Engineer: What surface of the target does the binder cover?

Analyst: A mostly helical face of a TetR family transcriptional regulator from Pseudomonadota, where leucines and aromatic rings lie among charged side chains. Every structure and outcome here is a computational prediction, not an assay result.

Engineer: The target sequence is: MSRTSFYWVFEDRDALLNALLGRWKSKNTGNWITRTEVYADNVCEAVLNVFDCWFDDSVFDSPFESAIRGWALQSPEVAREVAEDDRLRIAALIALFERFDYGRATADVRARAMYLAQIGYASTQAREDISIRMMRVADYVEVFTGLKSGDRDLQRFFSRING

The starting design, an 89-residue minibinder, is: PPPPSPEEREKERFKKILRLILIALEVRGNPDERESALDRLERQFPPDGDDPDDNAMLFVIEPVVDSDDPEAAREFKAEVRRILRALDE

Backbone model:
């Protein structure tokens, strides 16, 4: 391939790569941050609002997330973009926990634990039935918040995901 | 006219890729048509190619096409059309 062909091909591919990254950032990071900012009466409800990202691919596109992260293993440029969006998503979760009076140190750990669980789940891509995942919701909320969910909050979440 | 240079052939391949992405997004509600469009798209990435970014790009495009999010699909179509117009200039 000539020098001219090499530069032209990479420039056009960069445009498509940037469009794909832009869509990924706008959808997955944008919706994650929006969900962390949804009004909630308590931290369990706030965490359940973020769980929309776990259970609704139209909110957080898990196959797309997995594909982008796979791409990052081979591309330092994509890896840098993923790391920046990881930072933004974690910061939004820390702010969520701090709004409910968690101290900064515990908010950081809880936010990271919750986020890494989400990304780990997205990377394994639907290895479990959604009904099995739904059975664990209350226990996951307790793991991340240290508090038991109210039955009303759980029923509103189940109705939202199933309806 | 003279035969296309390697650069012109690669530009035309990339334009074809962009057009096939638009087709795949348009037919995404029909599984048979979507599968056909994705098959045509895969053929633009030669099997003997060893460019890791080509392989990664195809792998990323498929979930975007399969996404059940009409607004995001419209936004991505608009961006792909913009890139295609710029290549035609």
């Amino acid at each position: 391939m000539s020098r001219t062909s090499f530069y032209w091909v990479f420039e056009d591919r960069d445009a498509l790569l940037n469009a794909l990254l832009g869509r990924w950032k706008s959808k997955n990071t944008g919706n994650w941050i929006t969900r962390t900012e949804v009004y909630a009466d308590n931290v369990c409800e706030a965490v359940l609002n973020v769980f929309d990202c776990w259970f609704d691919d139209s909110v957080f596109d898990s196959p797309f997330e997995s594909a982008i992260r796979g791409w990052a293993l081979q591309s330092p440029e994509v890896a840098r973009e993923v790391a920046e969006d990881d930072r933004l998503r974690i910061a939004a979760l820390i702010a969520l926990f701090e709004r409910f009076d968690y101290g900064r140190a515990t908010a950081d750990v809880r936010a990271r634990a919750m986020y890494l669980a989400q990304i780990g789940y997205a990377s394994t891509q639907a290895r479990e039935d959604i009904s099995i995942r739904m059975m664990r919701v209350a226990d996951y909320v307790e793991v991340f918040t240290g508090l038991k969910s109210g039955d009303r909050d759980l029923q509103r979440f189940f109705s939202r995901i199933n309806g | 006219p003279p035969p296309p240079s390697p650069e012109e052939r690669e530009k035309e391949r990339f334009k074809k890729i962009l057009r096939l992405i638009l087709i795949a997004l348009e037919v995404r509600g029909n599984p048979d048509e979507r599968e056909s469009a994705l098959d045509r798209l895969e053929r633009q990435f030669p099997p003997d190619g060893d460019d890791p970014d080509d392989n990664a790009m195809l792998f990323v495009i498929e979930p975007v096409v399969d996404s059940d999010d009409p607004e995001a699909a419209r936004e991505f179509k608009a961006e792909v059309r913009r890139i295609l117009r710029a290549l035609d200039e």

Each step mutates the incumbent, the best binder so far. Give me a call on K11A, F76H and L87A: keep, cut, or indifferent?

Analyst: Cut; predicted binding worsens. K11A shortens a side chain in the binder's first helix, while F76H and L87A reduce hydrophobic surface in its fourth. Neither this variant nor the start docks convincingly, so contacts cannot explain the decline.

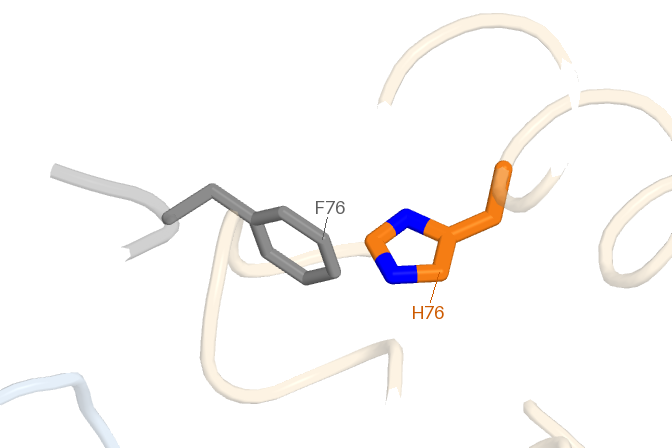
F76H, with the old binder laid onto the new pose and no target residue near enough to draw; close-ups show old side chains in gray, new ones in orange and target residues in blue. Throughout, dashed lines are the polar contacts of just the one model drawn; only those that persist from model to model count as bonds in the text.

Engineer: Is E7R with E75Y and I83V an upgrade or a downgrade?

Analyst: Neither; a sideways move in predicted binding. A charge reverses in the first helix, and the fourth gains a ring and loses a methyl group. The binder still has no reliable placement, and the start remains the incumbent.

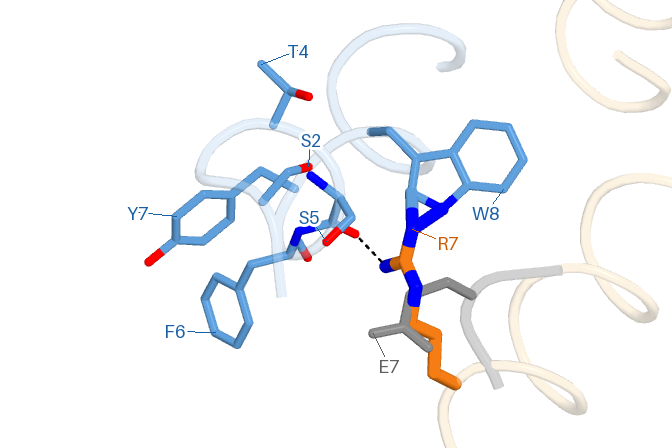
E7R with target residues S2, T4, S5, F6, Y7 and W8.

Engineer: What consequence does E7D alone have?

Analyst: Essentially none in modelled binding. Aspartate keeps the charge on a shorter arm, but the docking stays uncertain, so the mutation is not adopted.

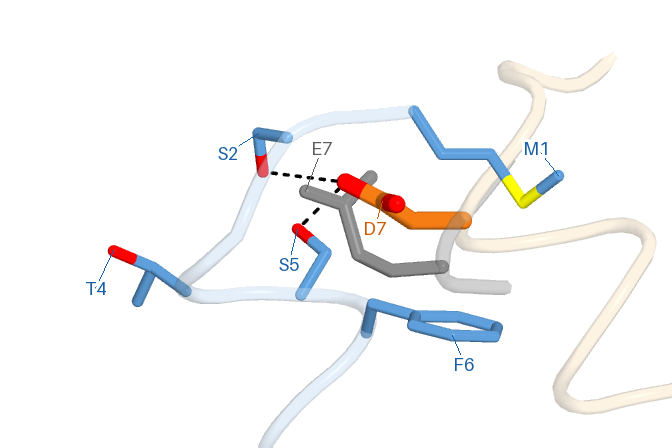
E7D with target residues M1, S2, T4, S5 and F6.

Engineer: Your call on K11H, F14Y and E75L?

Analyst: Keep; predicted binding improves greatly, and this becomes the incumbent. A credible pose appears. In the binder's first helix, H11 packs against target D12 and hydrogen-bonds to it, while Y14 lies across target D12, R13 and L16. Both rings combine a flat surface with polar atoms, which plausibly suits this partly charged patch. Binder L75, in the fourth helix, makes no consistent contact here. The three arrive together, so none gets individual credit.

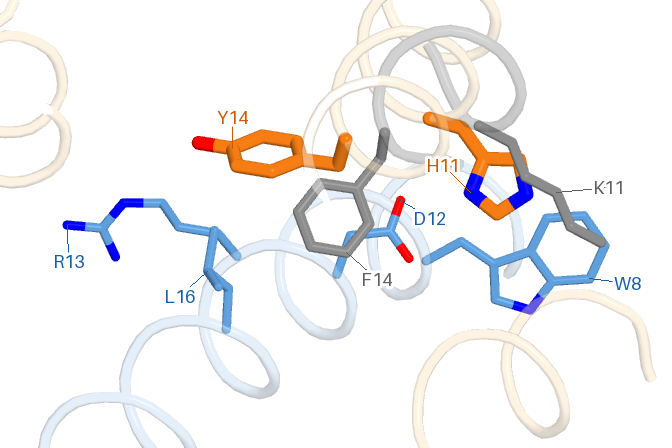
F14Y and K11H with target residues W8, D12, R13 and L16.

Engineer: Is V60A an upgrade or a downgrade?

Analyst: An upgrade in predicted binding, and the new incumbent. Valine, in the binder's third helix, touches target L20, F64, A67, I68 and W71, whereas alanine rests only on W71. The shorter reach does not itself explain a gain. Perhaps the branched valine crowds this hydrophobic patch, or alanine's preference for helices helps.

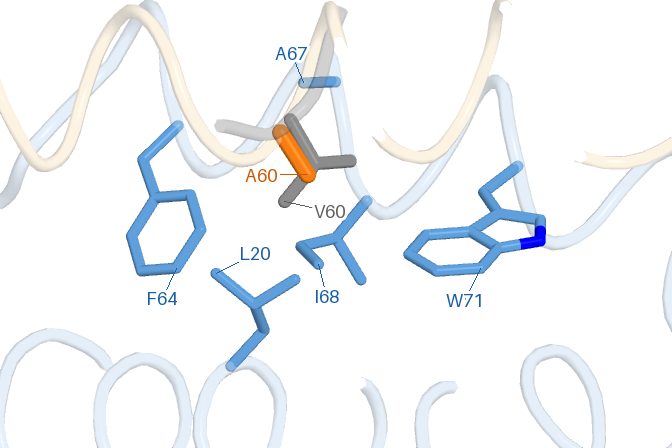
V60A with target residues L20, F64, A67, I68 and W71.

Engineer: What do P4L, H11K and Y14M do to binding?

Analyst: It is predicted to weaken, so the incumbent stays. Binder H11 packs on and hydrogen-bonds to target W8 and D12, but lysine only grazes D12. Methionine at 14 retains target D12 and R13 but misses L16. Loop position 4 has no lasting contact either way.

Elsewhere, binder E7 leaves target V9 and binder R13 comes near the like-charged target R13. New contacts from binder L18 to target L16, and a salt bridge from binder D54 to target R13, apparently fail to compensate.

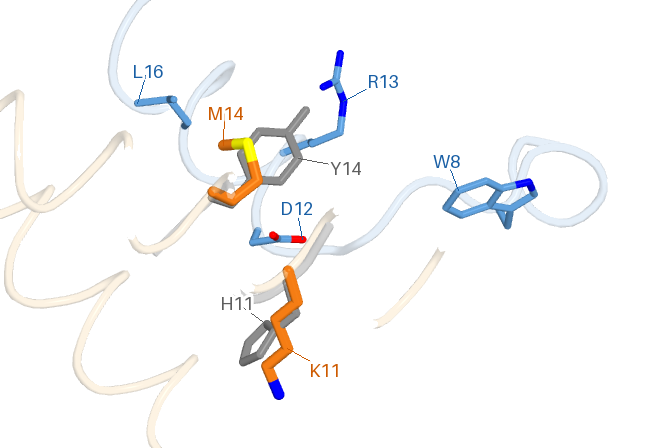
Y14M and H11K with target residues W8, D12, R13 and L16.

Engineer: Keep, cut, or indifferent on H11R with D51S?

Analyst: Cut; computed binding worsens. Arginine still packs on target W8 but loses histidine's hydrogen bonds. Serine removes the salt bridge from the binder's loop residue D51 to target R13. Binder P52 and D53 also lose hydrogen bonds to target Q74, though binder M57 gains contact with target R13. The missing charge pair is a plausible cause, but it is not isolated.

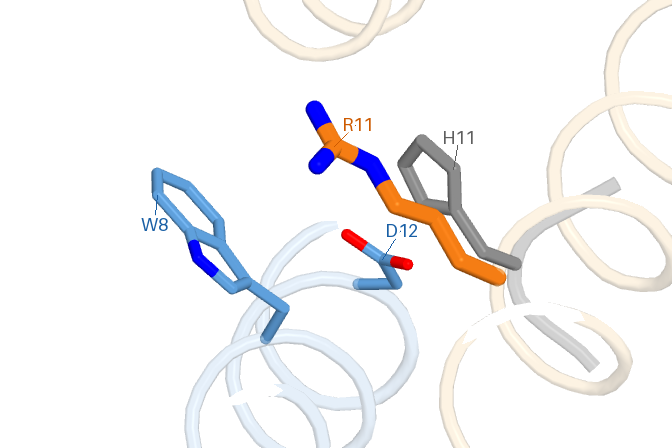
H11R with target residues W8 and D12.

Engineer: Is S5K with V64Y an upgrade or a downgrade?

Analyst: A large predicted downgrade, and the pose becomes unreliable. Binder S5 sits in a loop without a regular partner, while V64, in the third helix, packs against target R23 and F64. I suspect tyrosine is too large for that space, although the lysine may contribute.

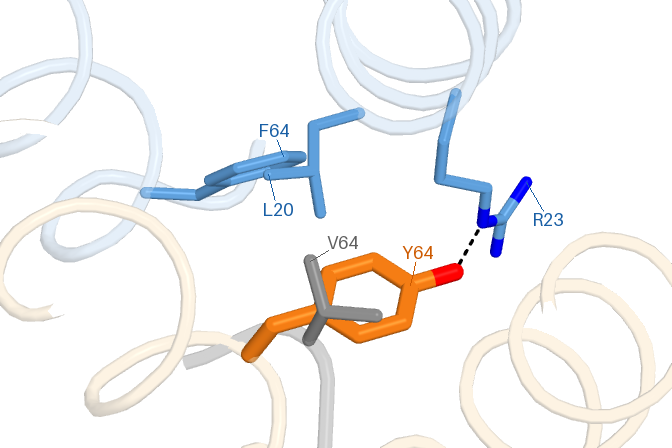
V64Y with target residues L20, R23 and F64.

Engineer: What follows from I21T and L87R?

Analyst: Much weaker predicted binding, with no trustworthy docking. Binder I21, in the first helix, brushes target L16, and L87, in the fourth, packs on target D12. Arginine might seem a natural partner for that aspartate, but both mutations make hydrophobic positions polar and could disturb the binder's own packing.

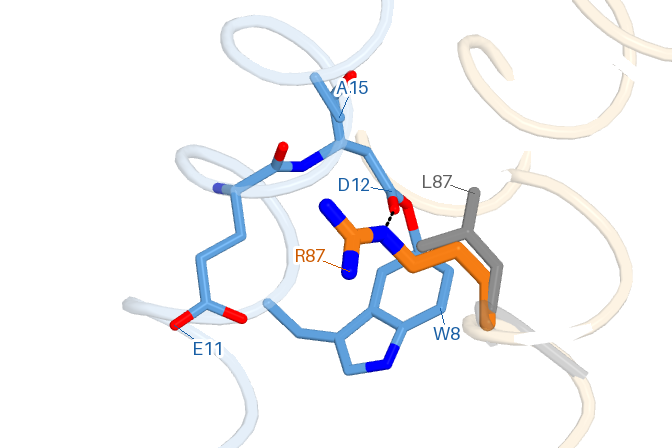
L87R with target residues W8, E11, D12 and A15.

Engineer: Give me a call on H11R, A56G and V64I.

Analyst: Indifferent; predicted binding is flat and the incumbent stands. Binder R11 only skims target W8 and D12. In the third helix, glycine at 56 gives up most of alanine's contact with target W71, and isoleucine at 64 keeps target F64 but loses R23.

Binder P52 and D53 lose their hydrogen bonds to target Q74, and D53 finds target S75. Binder I21 and M57 gain packing on target L16 and L17 respectively. Gains and losses may cancel.

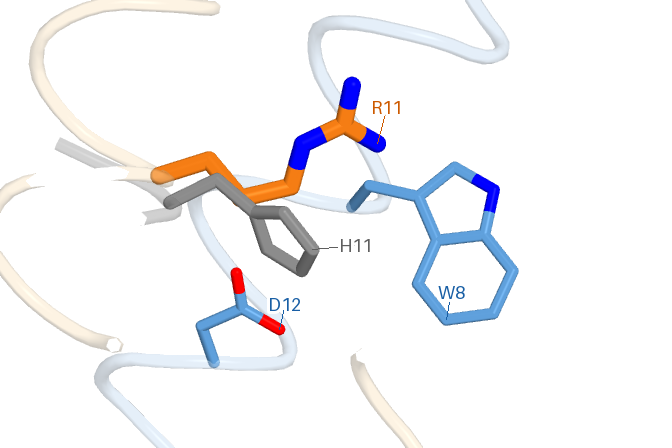
H11R with target residues W8 and D12.

Engineer: Upgrade or downgrade for S5T?

Analyst: Neither; modelled binding holds level, so serine stays. Neither residue engages the target steadily from this binder loop, which fits an extra methyl group mattering little.

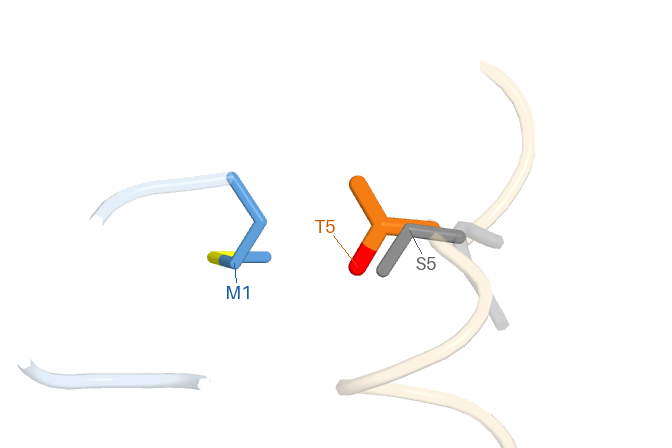
S5T with target residue M1.

Engineer: What consequence does E7A have?

Analyst: Predicted binding becomes much weaker, so it is dropped. The binder's glutamate packs against target S5 and V9, while alanine reaches only S5. Length may matter, but that small loss hardly explains so large a fall. The flat results at this position came before there was a credible pose, so they say little about this contact.

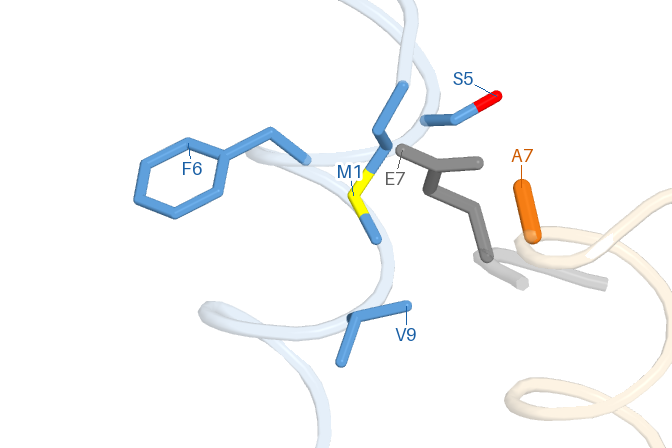
E7A with target residues M1, S5, F6 and V9.

Engineer: Keep or cut I21Y, or are you indifferent?

Analyst: Cut; predicted binding worsens sharply and the binder loses its defined placement. Isoleucine makes only light contact with target L16, yet replacing it is enough. A large ring may not fit between the binder's helices and the target.

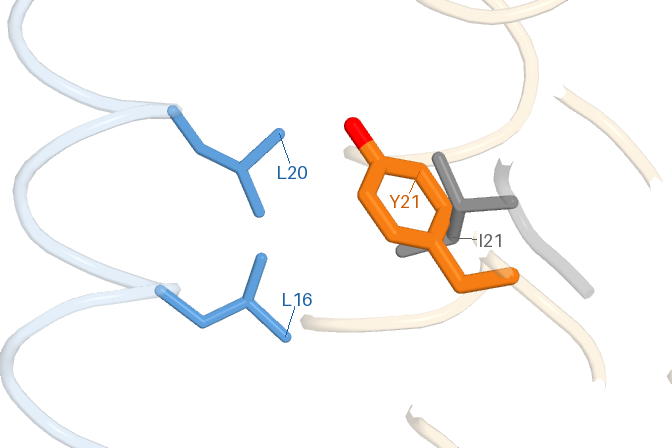
I21Y with target residues L16 and L20.

Engineer: Are E7K, A56F and S67Y an upgrade or a downgrade?

Analyst: A steep predicted downgrade, with no dependable pose. Lysine reverses the charge beside target S5 and V9. Phenylalanine adds bulk where binder A56 already meets target W71, and tyrosine replaces a loop serine that hydrogen-bonds to target R23. Crowding is plausible, but any of the three could be responsible.

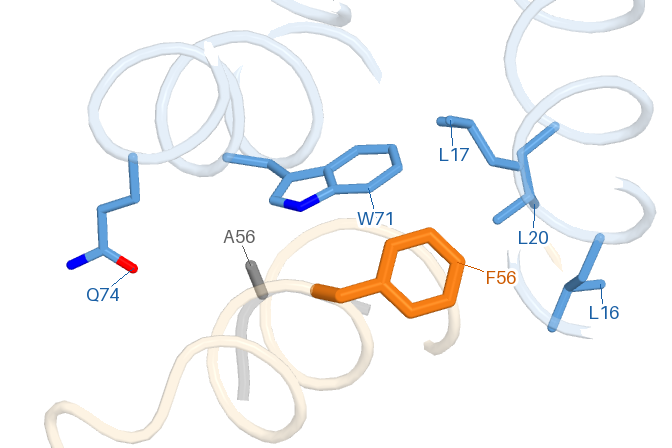
A56F with target residues L16, L17, L20, W71 and Q74.

Engineer: What happens with I21Q, P52S and D53Y?

Analyst: Computed binding becomes far weaker, and the docking is again uncertain. In the incumbent's third helix, P52 hydrogen-bonds through its backbone to target Q74. Binder D53 forms a salt bridge with target R13, packs on W71 and hydrogen-bonds to Q74. Tyrosine cannot supply that charge, serine relaxes proline's constraint, and glutamine puts a polar group near target L16. Their effects cannot be separated.

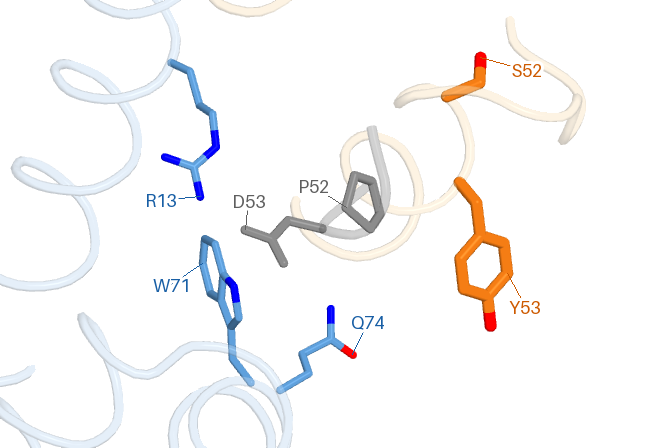
D53Y and P52S, with the variant laid onto the earlier design's pose, beside target residues R13, W71 and Q74.

Engineer: Your call on I21V?

Analyst: Cut; predicted binding worsens. One methyl group less, and the light contact with target L16 disappears. Since tyrosine also does worse, I infer that this binder position needs a close match in size and shape.

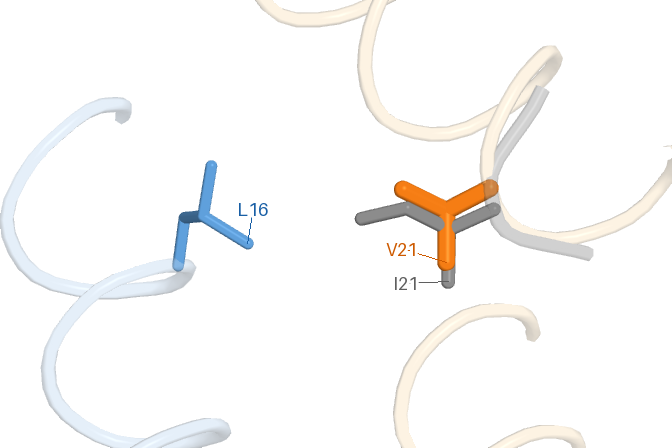
I21V with target residue L16.

Engineer: Is A56G with D68K an upgrade or a downgrade?

Analyst: An upgrade in predicted binding, and both carry forward. Binder G56 has little contact with target W71, while loop residue K68 packs on target S58, which aspartate only grazed. Lysine may also suit the nearby acidic target residues D57 and D61.

Binder D53 gains packing on target R13 and a hydrogen bond to S75, and binder M57 reaches target L17. The hydrogen bonds to target Q74 go. Much of this shift also appears in the earlier, neutral variant containing A56G, so glycine may permit it, but neither mutation is tested alone.

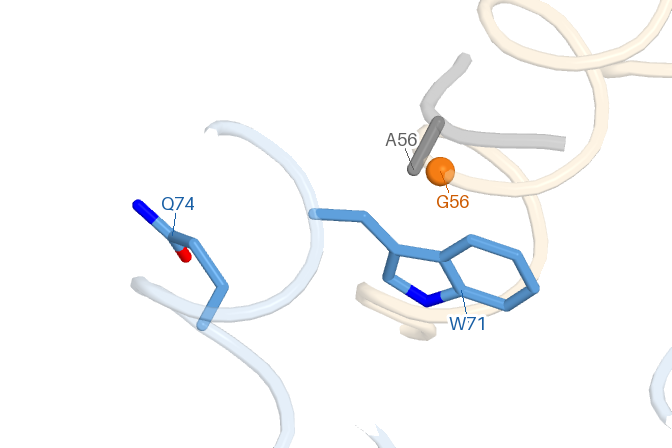
A56G with target residues W71 and Q74.

Engineer: Which design is best overall?

Analyst: The one carrying K11H, F14Y, A56G, V60A, D68K and E75L. It has a confident modelled interface and is predicted to bind far better than the start.

Its sequence is: PPPPSPEEREHERYKKILRLILIALEVRGNPDERESALDRLERQFPPDGDDPDDNGMLFAIEPVVDSKDPEAARLFKAEVRRILRALDE

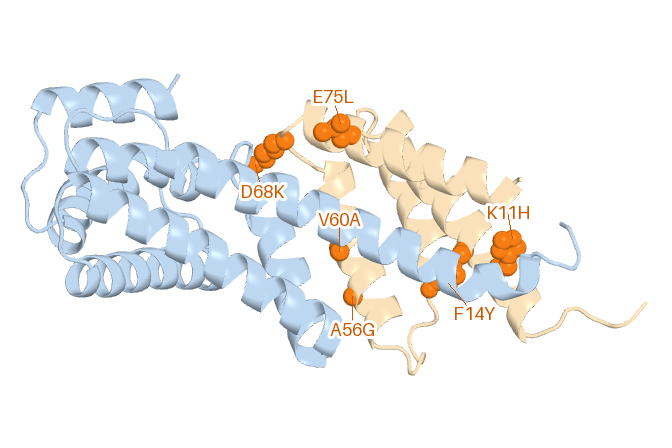
The whole final complex, with the target pale blue, the binder pale orange and side chains that differ from the start as orange spheres.

Engineer: What does this target want from a binder?

Analyst: The predictions favor closely fitted hydrophobic side chains at the center. Binder M57, A60 and I61 cover target L20, with M57 and A60 also meeting W71, and binder P63 and V64 meet target F64. Small residues suit binder positions 56 and 60, and isoleucine suits 21, against target L16. From the fourth helix, L75 and F76 cover target R23, I83 meets A15 and L87 meets D12.

Around that center, they favor polar rings at binder 11 and 14 over target W8, D12, R13 and L16, and glutamate at binder 7 against target V9. Acidic binder residues D51 and D53 pair with target R13, while binder D69 pairs with target K27 and binder K68 rests on target S58.

They disfavor trimming binder E7 to alanine, or replacing I21 with valine or tyrosine. With less certainty, because these mutations come in groups, they also argue against aromatic bulk at binder 56 or 64, arginine at 87, and removing the acids that face target R13.